Researcher: The target is glutathione-dependent peroxiredoxin from the Terrabacteria group: MIQVGQEIPDVEVIMLGPDGSPMPVRTGSLLGAGRNILFSTPVPFSRGCSQVHLPGYVENAQKLAGGGVSRIACTAVRDPWVMDAFNKAHGSPEVMMIPDGEGDFARALGMDMLGEPGFGCGMISQRYALITEDGVVTSVSVEDEPGIMQTSLCDAVMGRLQDTSWWKPI

The starting binder is: SNSRERERKYKRLAKLFMKWITYRNRYWKVARELKAAEEEGDDERAEEAREEMEELKEKRKELAEEMRQI

Predicted structure:
């Protein structure tokens, strides 16, 4: 599992390009500069992911930018079309979707797991939030179970940012 | 060889796509600035934000066209 002080893994993921075509991009390039937040929604379109976790970051995106956050990224073990639809339905363009349909990013982070048997989820990620500075992890919050939403929520992450000396409000 | 040429095209596309993503992110940051300027009644900042958004939209179109030609 990823630890504070380690660099964010640099793996290939697929995002949708300007014409809607799948395009490869490296997670190290997406998250390697500036202050970023990466959070995982284990099952996009599930109730918690759709109604609580993703919307919490959307509602606070301006406050996070004011605190020096360059990118707010949401990842899941799903294809780029599912992630695009998820962001359109429940998110905002201010949140960058990082589709991880092959699960390579989740595995590199040590966050991969099987979803609840019988629910048809297949491979998912744990529910978590990371804070990175220039690609180096400075905070790791992993929920005890994917259905729990506590330490990975935006309010909890903002609390940790505000408690540090590197927090710089506008 | 086909392998080396394919690798060069892949790296070229990746660089252009990262630029396109960057301009998209900047576009939405400026859109928030536009909303704030309108709420404050700051017409000068609002007009500057609209102009920058149009420039960013045009840069994204140019990048998309360049990517299509690869």
């Amino acid at each position: 599992m990823i630890q504070v002080g380690q660099e964010i893994p640099d793996v290939e993921v697929i995002m949708l390009g300007p014409d809607g075509s799948p395009m490869p991009v490296r997670t190290g390039s997406l998250l390697g500069a500036g202050r970023n937040i990466l959070f995982s929604t284990p099952v996009p379109f599930s109730r918690g992911c759709s109604q609580v976790h993703l919307p919490g970051y959307v509602e606070n995106a301006q406050k996070l930018a004011g605190g020096g956050v360059s990118r707010i990224a949401c990842t899941a073990v799903r294809d780029p079309w599912v992630m695009d639809a998820f962001n359109k339905a429940h998110g905002s363009p201010e949140v960058m979707m990082i589709p991880d349909g092959e699960g390579d990013f989740a595995r590199a982070l040590g966050m991969d797991m099987l979803g609840e048997p019988g629910f048809g989820c297949g491979m998912i990620s744990q529910r978590y939030a990371l804070i990175t500075e220039d690609g180096v992890v400075t905070s790791v919050s992993v929920e005890d179970e994917p259905g729990i939403m506590q330490t990975s929520l935006c309010d909890a992450v903002m609390g940790r940012l505000q408690d540090t000396s590197w927090w710089k409000p506008i | 060889s086909n392998s080396r040429e394919r690798e060069r095209k892949y790296k070229r596309l990746a660089k252009l796509f990262m630029k396109w993503i960057t301009y998209r992110n900047r576009y939405w940051k400026v859109a928030r600035e536009l909303k704030a300027a309108e709420e404050e009644g700051d017409d000068e900042r609002a007009e500057e934000a609209r102009e920058e958004m149009e420039e960013l939209k045009e840069k994204r179109k140019e990048l998309a066209e360049e990517m299509r030609q690869i």

Modeller: All structures and outcomes here are computed, with no experimental confirmation.

Researcher: The binder starts without a reliable pose, so its Y10 and M67 have no assignable contacts. Do Y10->M and M67->Y, in its first and second helices respectively, improve or spoil binding?

Modeller: They are predicted to spoil it, so the start remains the running best. The variant also lacks a reliable pose, leaving no contacts to explain why.

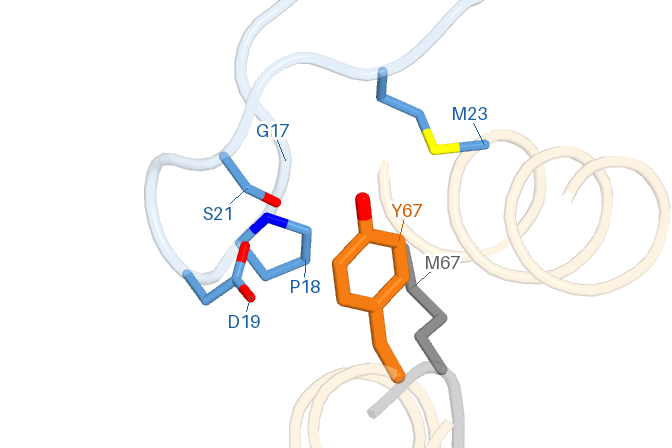
M67->Y near target P18 and M23, with the old side chain gray, the new one orange and target residues blue. Only one of the repeated predictions is pictured each time, with dashes for its possible hydrogen bonds; the text counts only contacts that most of the models share.

Researcher: Binder M18 and K57 likewise have no assignable contacts. Do M18->V and K57->Q make a stronger or weaker binder?

Modeller: A stronger one, as modelled, and both carry forward. A pose emerges with first-helix V18 against target S29, while second-helix Q57 makes no consistent contact. That hints at valine fitting this surface, but neither substitution is isolated.

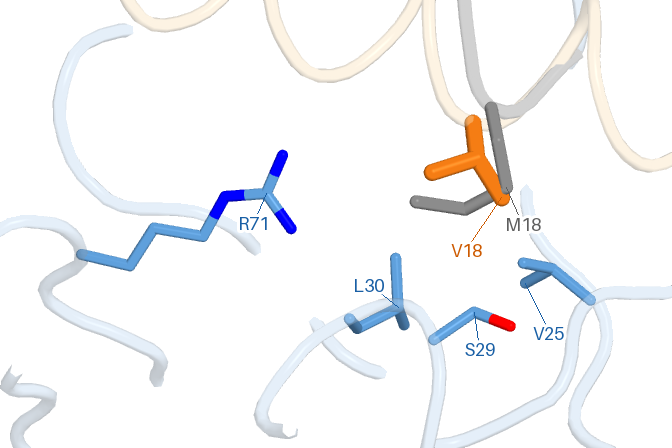
M18->V near target V25, S29 and L30.

Researcher: Binder K29 grazes target V69, S70 and E94. Is binding better after K29->R?

Modeller: It is predicted to be about unchanged, so lysine stays. Arginine rests against target A65 and S70 and hydrogen-bonds to the V69 and S70 backbone, while binder I21 gains target M96. The contacts don't explain the lack of benefit.

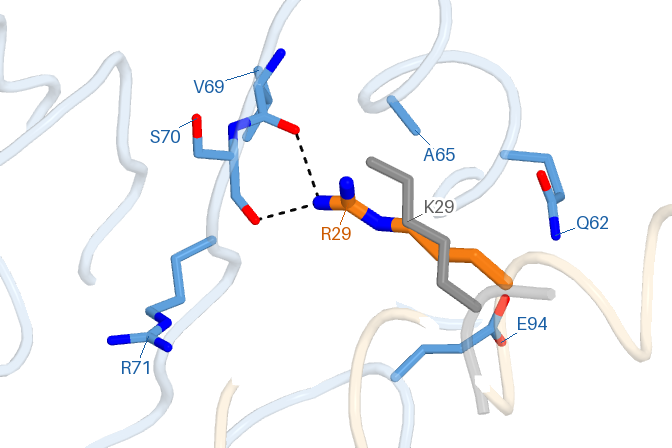
K29->R near target A65, V69 and S70.

Researcher: Binder Y10 hydrogen-bonds to target E12, and binder L13 touches target M23. Does Y10->I with L13->F outperform the running best?

Modeller: No, it underperforms in the prediction and is dropped. The pose becomes uncertain, perhaps through the lost hydroxyl or the bulkier phenylalanine.

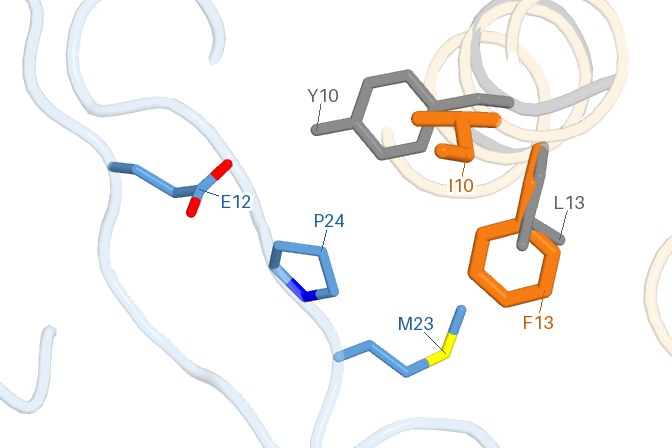
Y10->I and L13->F laid onto the earlier pose, near target E12, M23 and P24.

Researcher: Binder W20 lies against target G17 and P18, while binder K29 still skims target V69, S70 and E94. Do W20->Y and K29->R improve or spoil binding?

Modeller: They spoil predicted binding badly and are not kept. No dependable pose remains. Since K29->R alone is neutral, the tryptophan replacement is the likely cause.

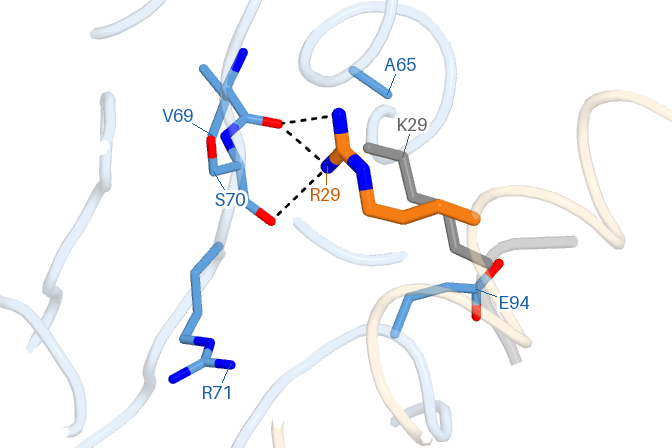
K29->R near target V69, S70 and E94.

Researcher: Does W20->V alone, at that same contact with target G17 and P18, give a stronger or weaker binder?

Modeller: A far weaker one is predicted, so W20 stays. The pose is again unresolved. Tryptophan's broad, flat rings probably cover this glycine-proline stretch as neither valine nor tyrosine can.

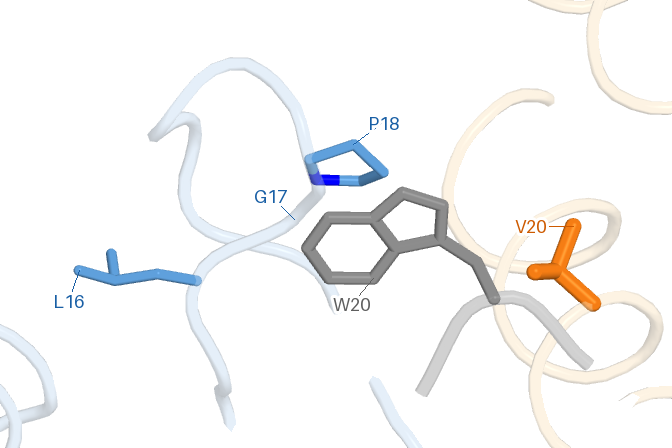
W20->V near target L16, G17 and P18.

Researcher: Binder N25 only brushes target R71, P93 and M96. Is binding better after N25->L?

Modeller: Far better in the prediction, making this the running best. Leucine nestles against target R71 and M96. A nonpolar side chain likely suits methionine and the hydrocarbon stem of arginine better than a polar amide does.

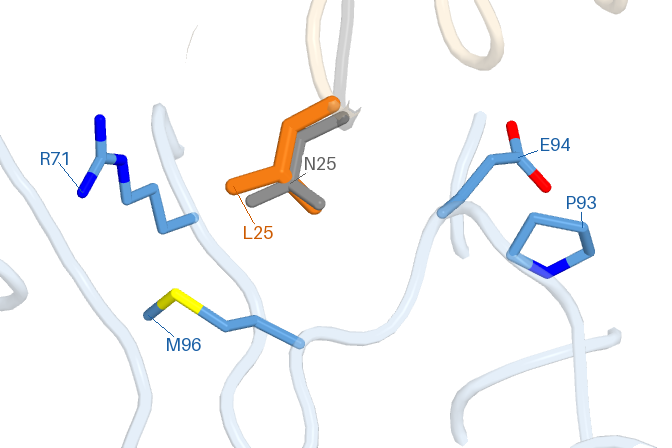
N25->L near target R71, P93 and M96.

Researcher: Binder V18 touches target S29, while binder R32 lies along target Q62 and forms a salt bridge with E94. Does V18->N with R32->G outperform the running best?

Modeller: No, it is predicted to underperform severely and is discarded. The pose shifts: N18 hydrogen-bonds to the target's P24 backbone, G32 scarcely reaches target A65 and G66, and binder T22 loses its hydrogen bond to target R71. The missing salt bridge and added polarity at 18 could both contribute.

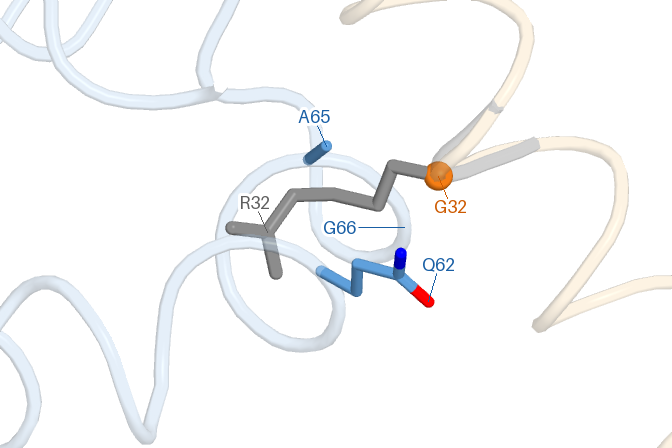
R32->G near target Q62, A65 and G66, with the old binder laid onto the new pose.

Researcher: In the running best, Y10 now leans on target P24. Does Y10->F improve or spoil binding?

Modeller: Seemingly neither, as modelled, so tyrosine stays. Phenylalanine keeps that contact, suggesting the hydroxyl is dispensable here.

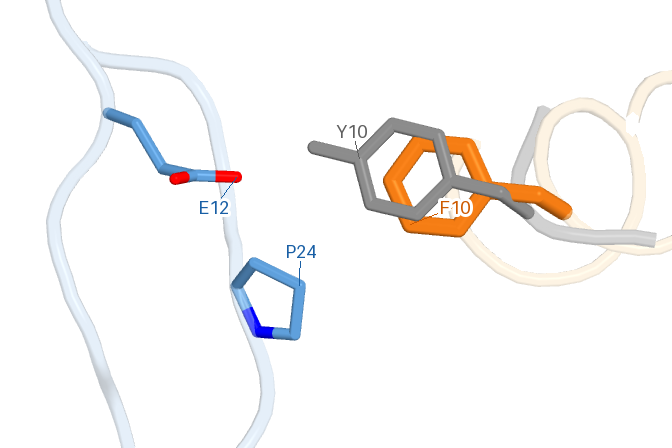
Y10->F near target E12 and P24.

Researcher: Besides that Y10 contact, binder W28 covers target P93 and E94. Is the variant with Y10->L and W28->M stronger or weaker?

Modeller: Much weaker by prediction, and neither is kept. M28 retains both neighbours, but L10 has no stable partner. Binder W20 and I21 also lose target G17 and L30, respectively. Position 10 may need a ring against the proline, though the pair obscures the cause.

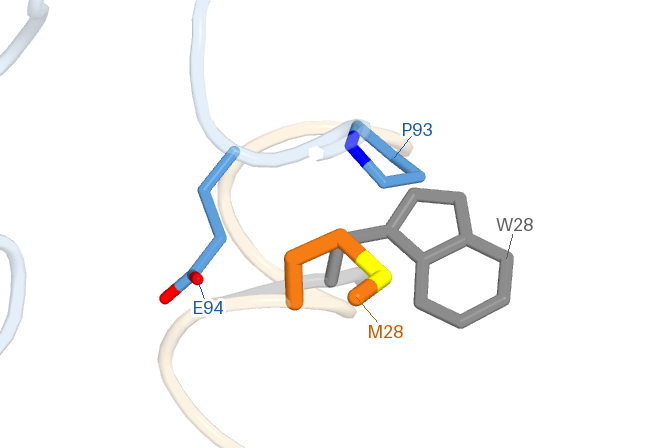
W28->M near target P93 and E94.

Researcher: Binder W28 still covers target P93 and E94, and binder K29 grazes target A65, V69 and E94. Is binding better after W28->A with K29->R?

Modeller: Better, yes, as computed, and both enter the running best. Alanine keeps tryptophan's neighbours, while arginine meets target A65 and hydrogen-bonds to the V69 and S70 backbone. Binder R32 gains a backbone hydrogen bond with target Q62. Less bulk at 28 may let arginine's hydrogen bonds pay off, but neither substitution appears alone in this background.

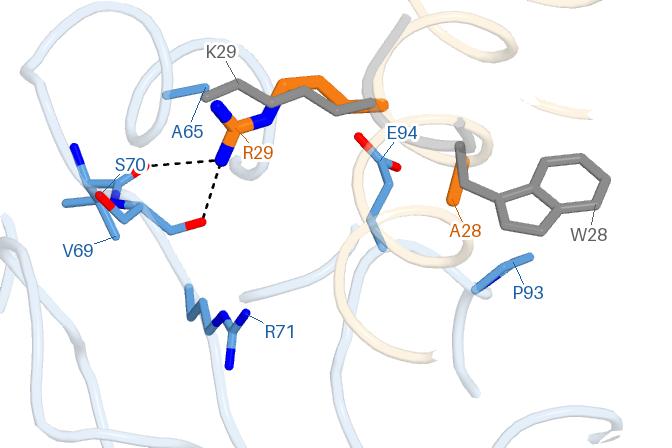
W28->A and K29->R near target V69, S70, P93 and E94.

Researcher: Binder Y10 touches target P24, and binder I21 sits against target M15 and L30. Does Y10->F with I21->R outperform the running best?

Modeller: No, its predicted binding falls far behind, so it is dropped. No trustworthy pose remains. Given the earlier neutral Y10->F, the likely problem is a charge pushed into a hydrophobic patch.

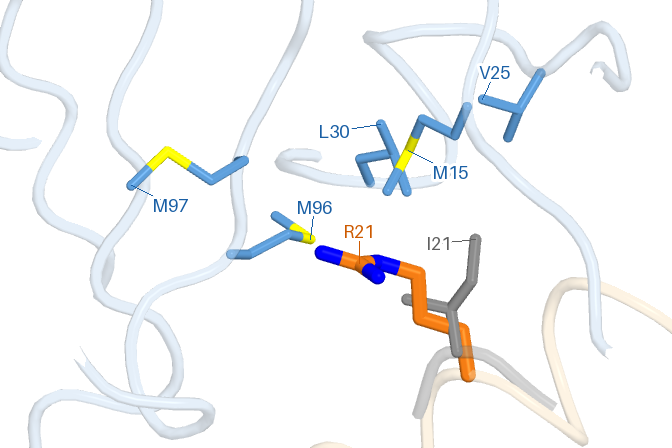
I21->R laid onto the earlier pose, near target M15, L30 and M96.

Researcher: Binder I21 occupies that patch, and binder L25 contacts target R71 and M96. Do I21->L and L25->N improve or spoil binding?

Modeller: They are expected to spoil it, so both are set aside. L21 keeps only target M15, and N25 trades leucine's contacts for a hydrogen bond to the target's P93 backbone. Reduced nonpolar contact probably hurts, consistent with the earlier gain from L25.

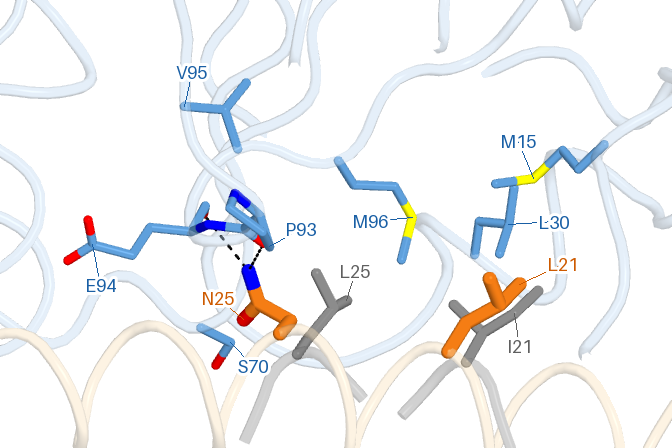
I21->L and L25->N near target M15, L30, P93 and M96.

Researcher: On the binder's second helix, A64 touches target P18. Does A64->T make it stronger or weaker?

Modeller: Neither; modelled binding is about equivalent, and alanine stays. Threonine still meets the proline, although binder M67 loses target M23. There seems to be room for a slightly larger residue.

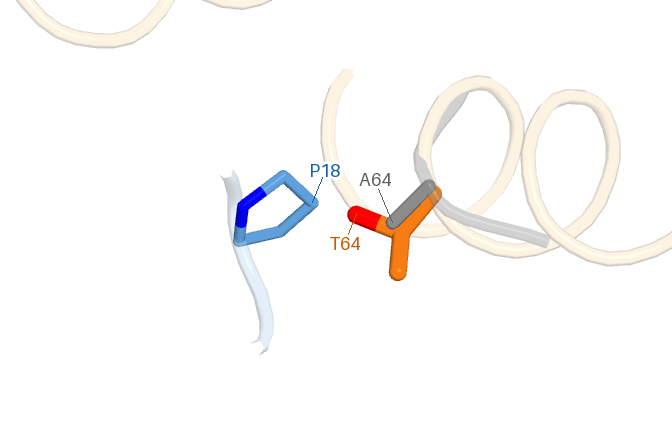
A64->T near target P18.

Researcher: Binder W20 covers target G17 and P18, and binder M67 spans target P18 and M23. Is binding better after W20->F with M67->A?

Modeller: No, the prediction is far worse, and neither carries forward. F20 reaches only target P18, A67 has no lasting contact, and binder L13 and A64 lose their partners. Shrinking both side chains plausibly leaves this target loop poorly covered.

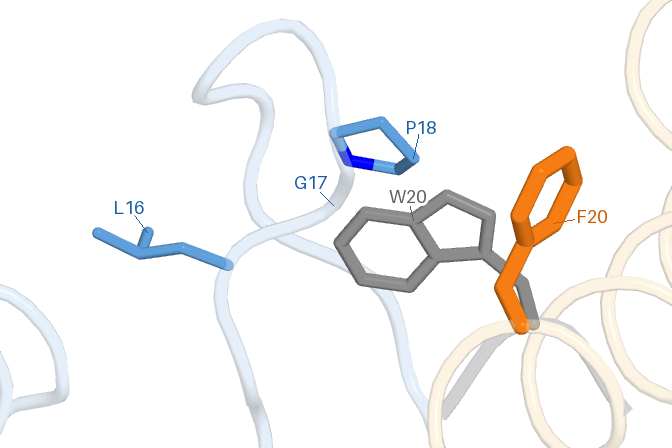
W20->F near target L16, G17 and P18.

Researcher: Binder F17 contacts target M15, L16, G17, M23 and V25, while binder R29 engages target A65, V69 and S70. Does F17->L with R29->K outperform the running best?

Modeller: No, it underperforms as modelled and is dropped. L17 retains only target M23, and K29 merely brushes target A65 and E94, without the backbone hydrogen bonds. Losing either the broad ring or arginine's hydrogen bonds could account for it.

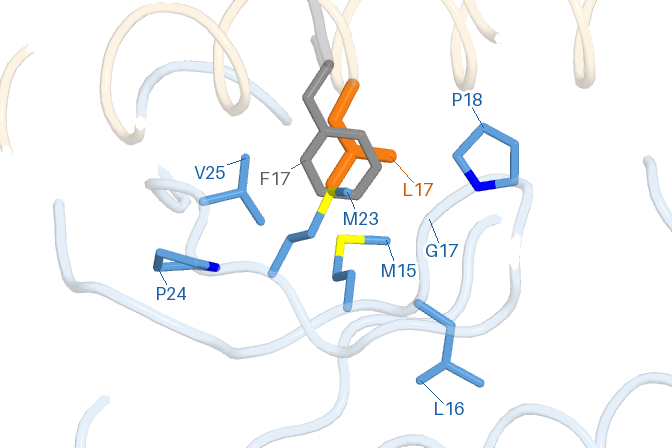
F17->L near target M15, M23 and V25.

Researcher: Binder L13 touches target M23, and binder A28 meets target P93 and E94. Do L13->F and A28->G improve or spoil binding?

Modeller: They spoil predicted binding, so the running best stands. F13 keeps target M23 but binder M67 loses it, and G28 hardly reaches its neighbours. Phenylalanine may crowd M67, while glycine removes a methyl contact and may loosen the helix.

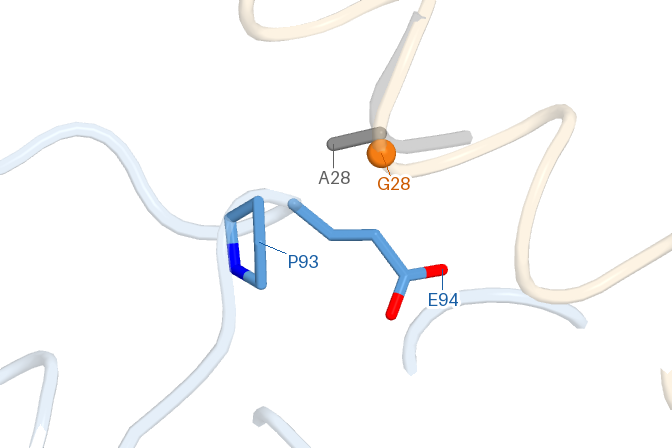
A28->G near target P93 and E94.

Researcher: Which design is best overall?

Modeller: The one carrying M18->V, N25->L, W28->A, K29->R and K57->Q. It is predicted to bind far better than the start, with a confidently modelled interface: SNSRERERKYKRLAKLFVKWITYRLRYARVARELKAAEEEGDDERAEEAREEMEELQEKRKELAEEMRQI

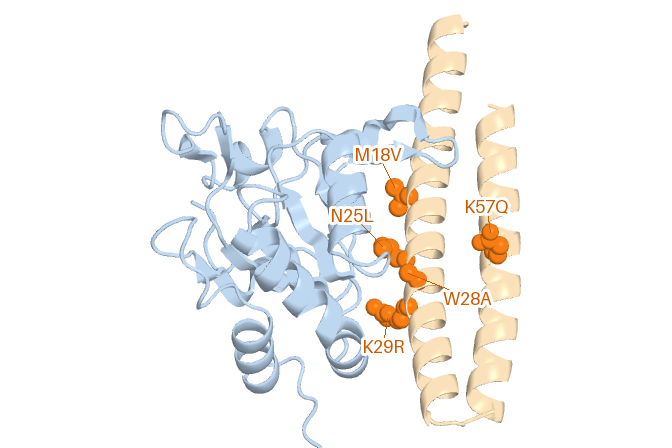
The final complex, with the target pale blue, the binder pale orange and side chains that differ from the start as orange spheres.

Researcher: What does this target want from a binder?

Modeller: The predictions favor a largely hydrophobic face on the binder's first helix. The clearest cases are tryptophan at 20, over target G17 and P18, and leucine at 25, against target R71 and M96. Paired substitutions less directly support phenylalanine at 17, valine at 18 and isoleucine at 21 around target M15, S29 and L30, plus leucine at 13 beside target M23. Either tyrosine or phenylalanine serves at 10.

Further along, they favor a small alanine at 28 together with arginine at 29, which bonds to the target's backbone. Binder T22 and R32 add polar links to target R71 and E94, respectively, while the second helix's A64 and M67 help cover target P18.

They argue against smaller residues at 20, charge at 21, asparagine at 25 and, more tentatively, glycine at 28 or 32.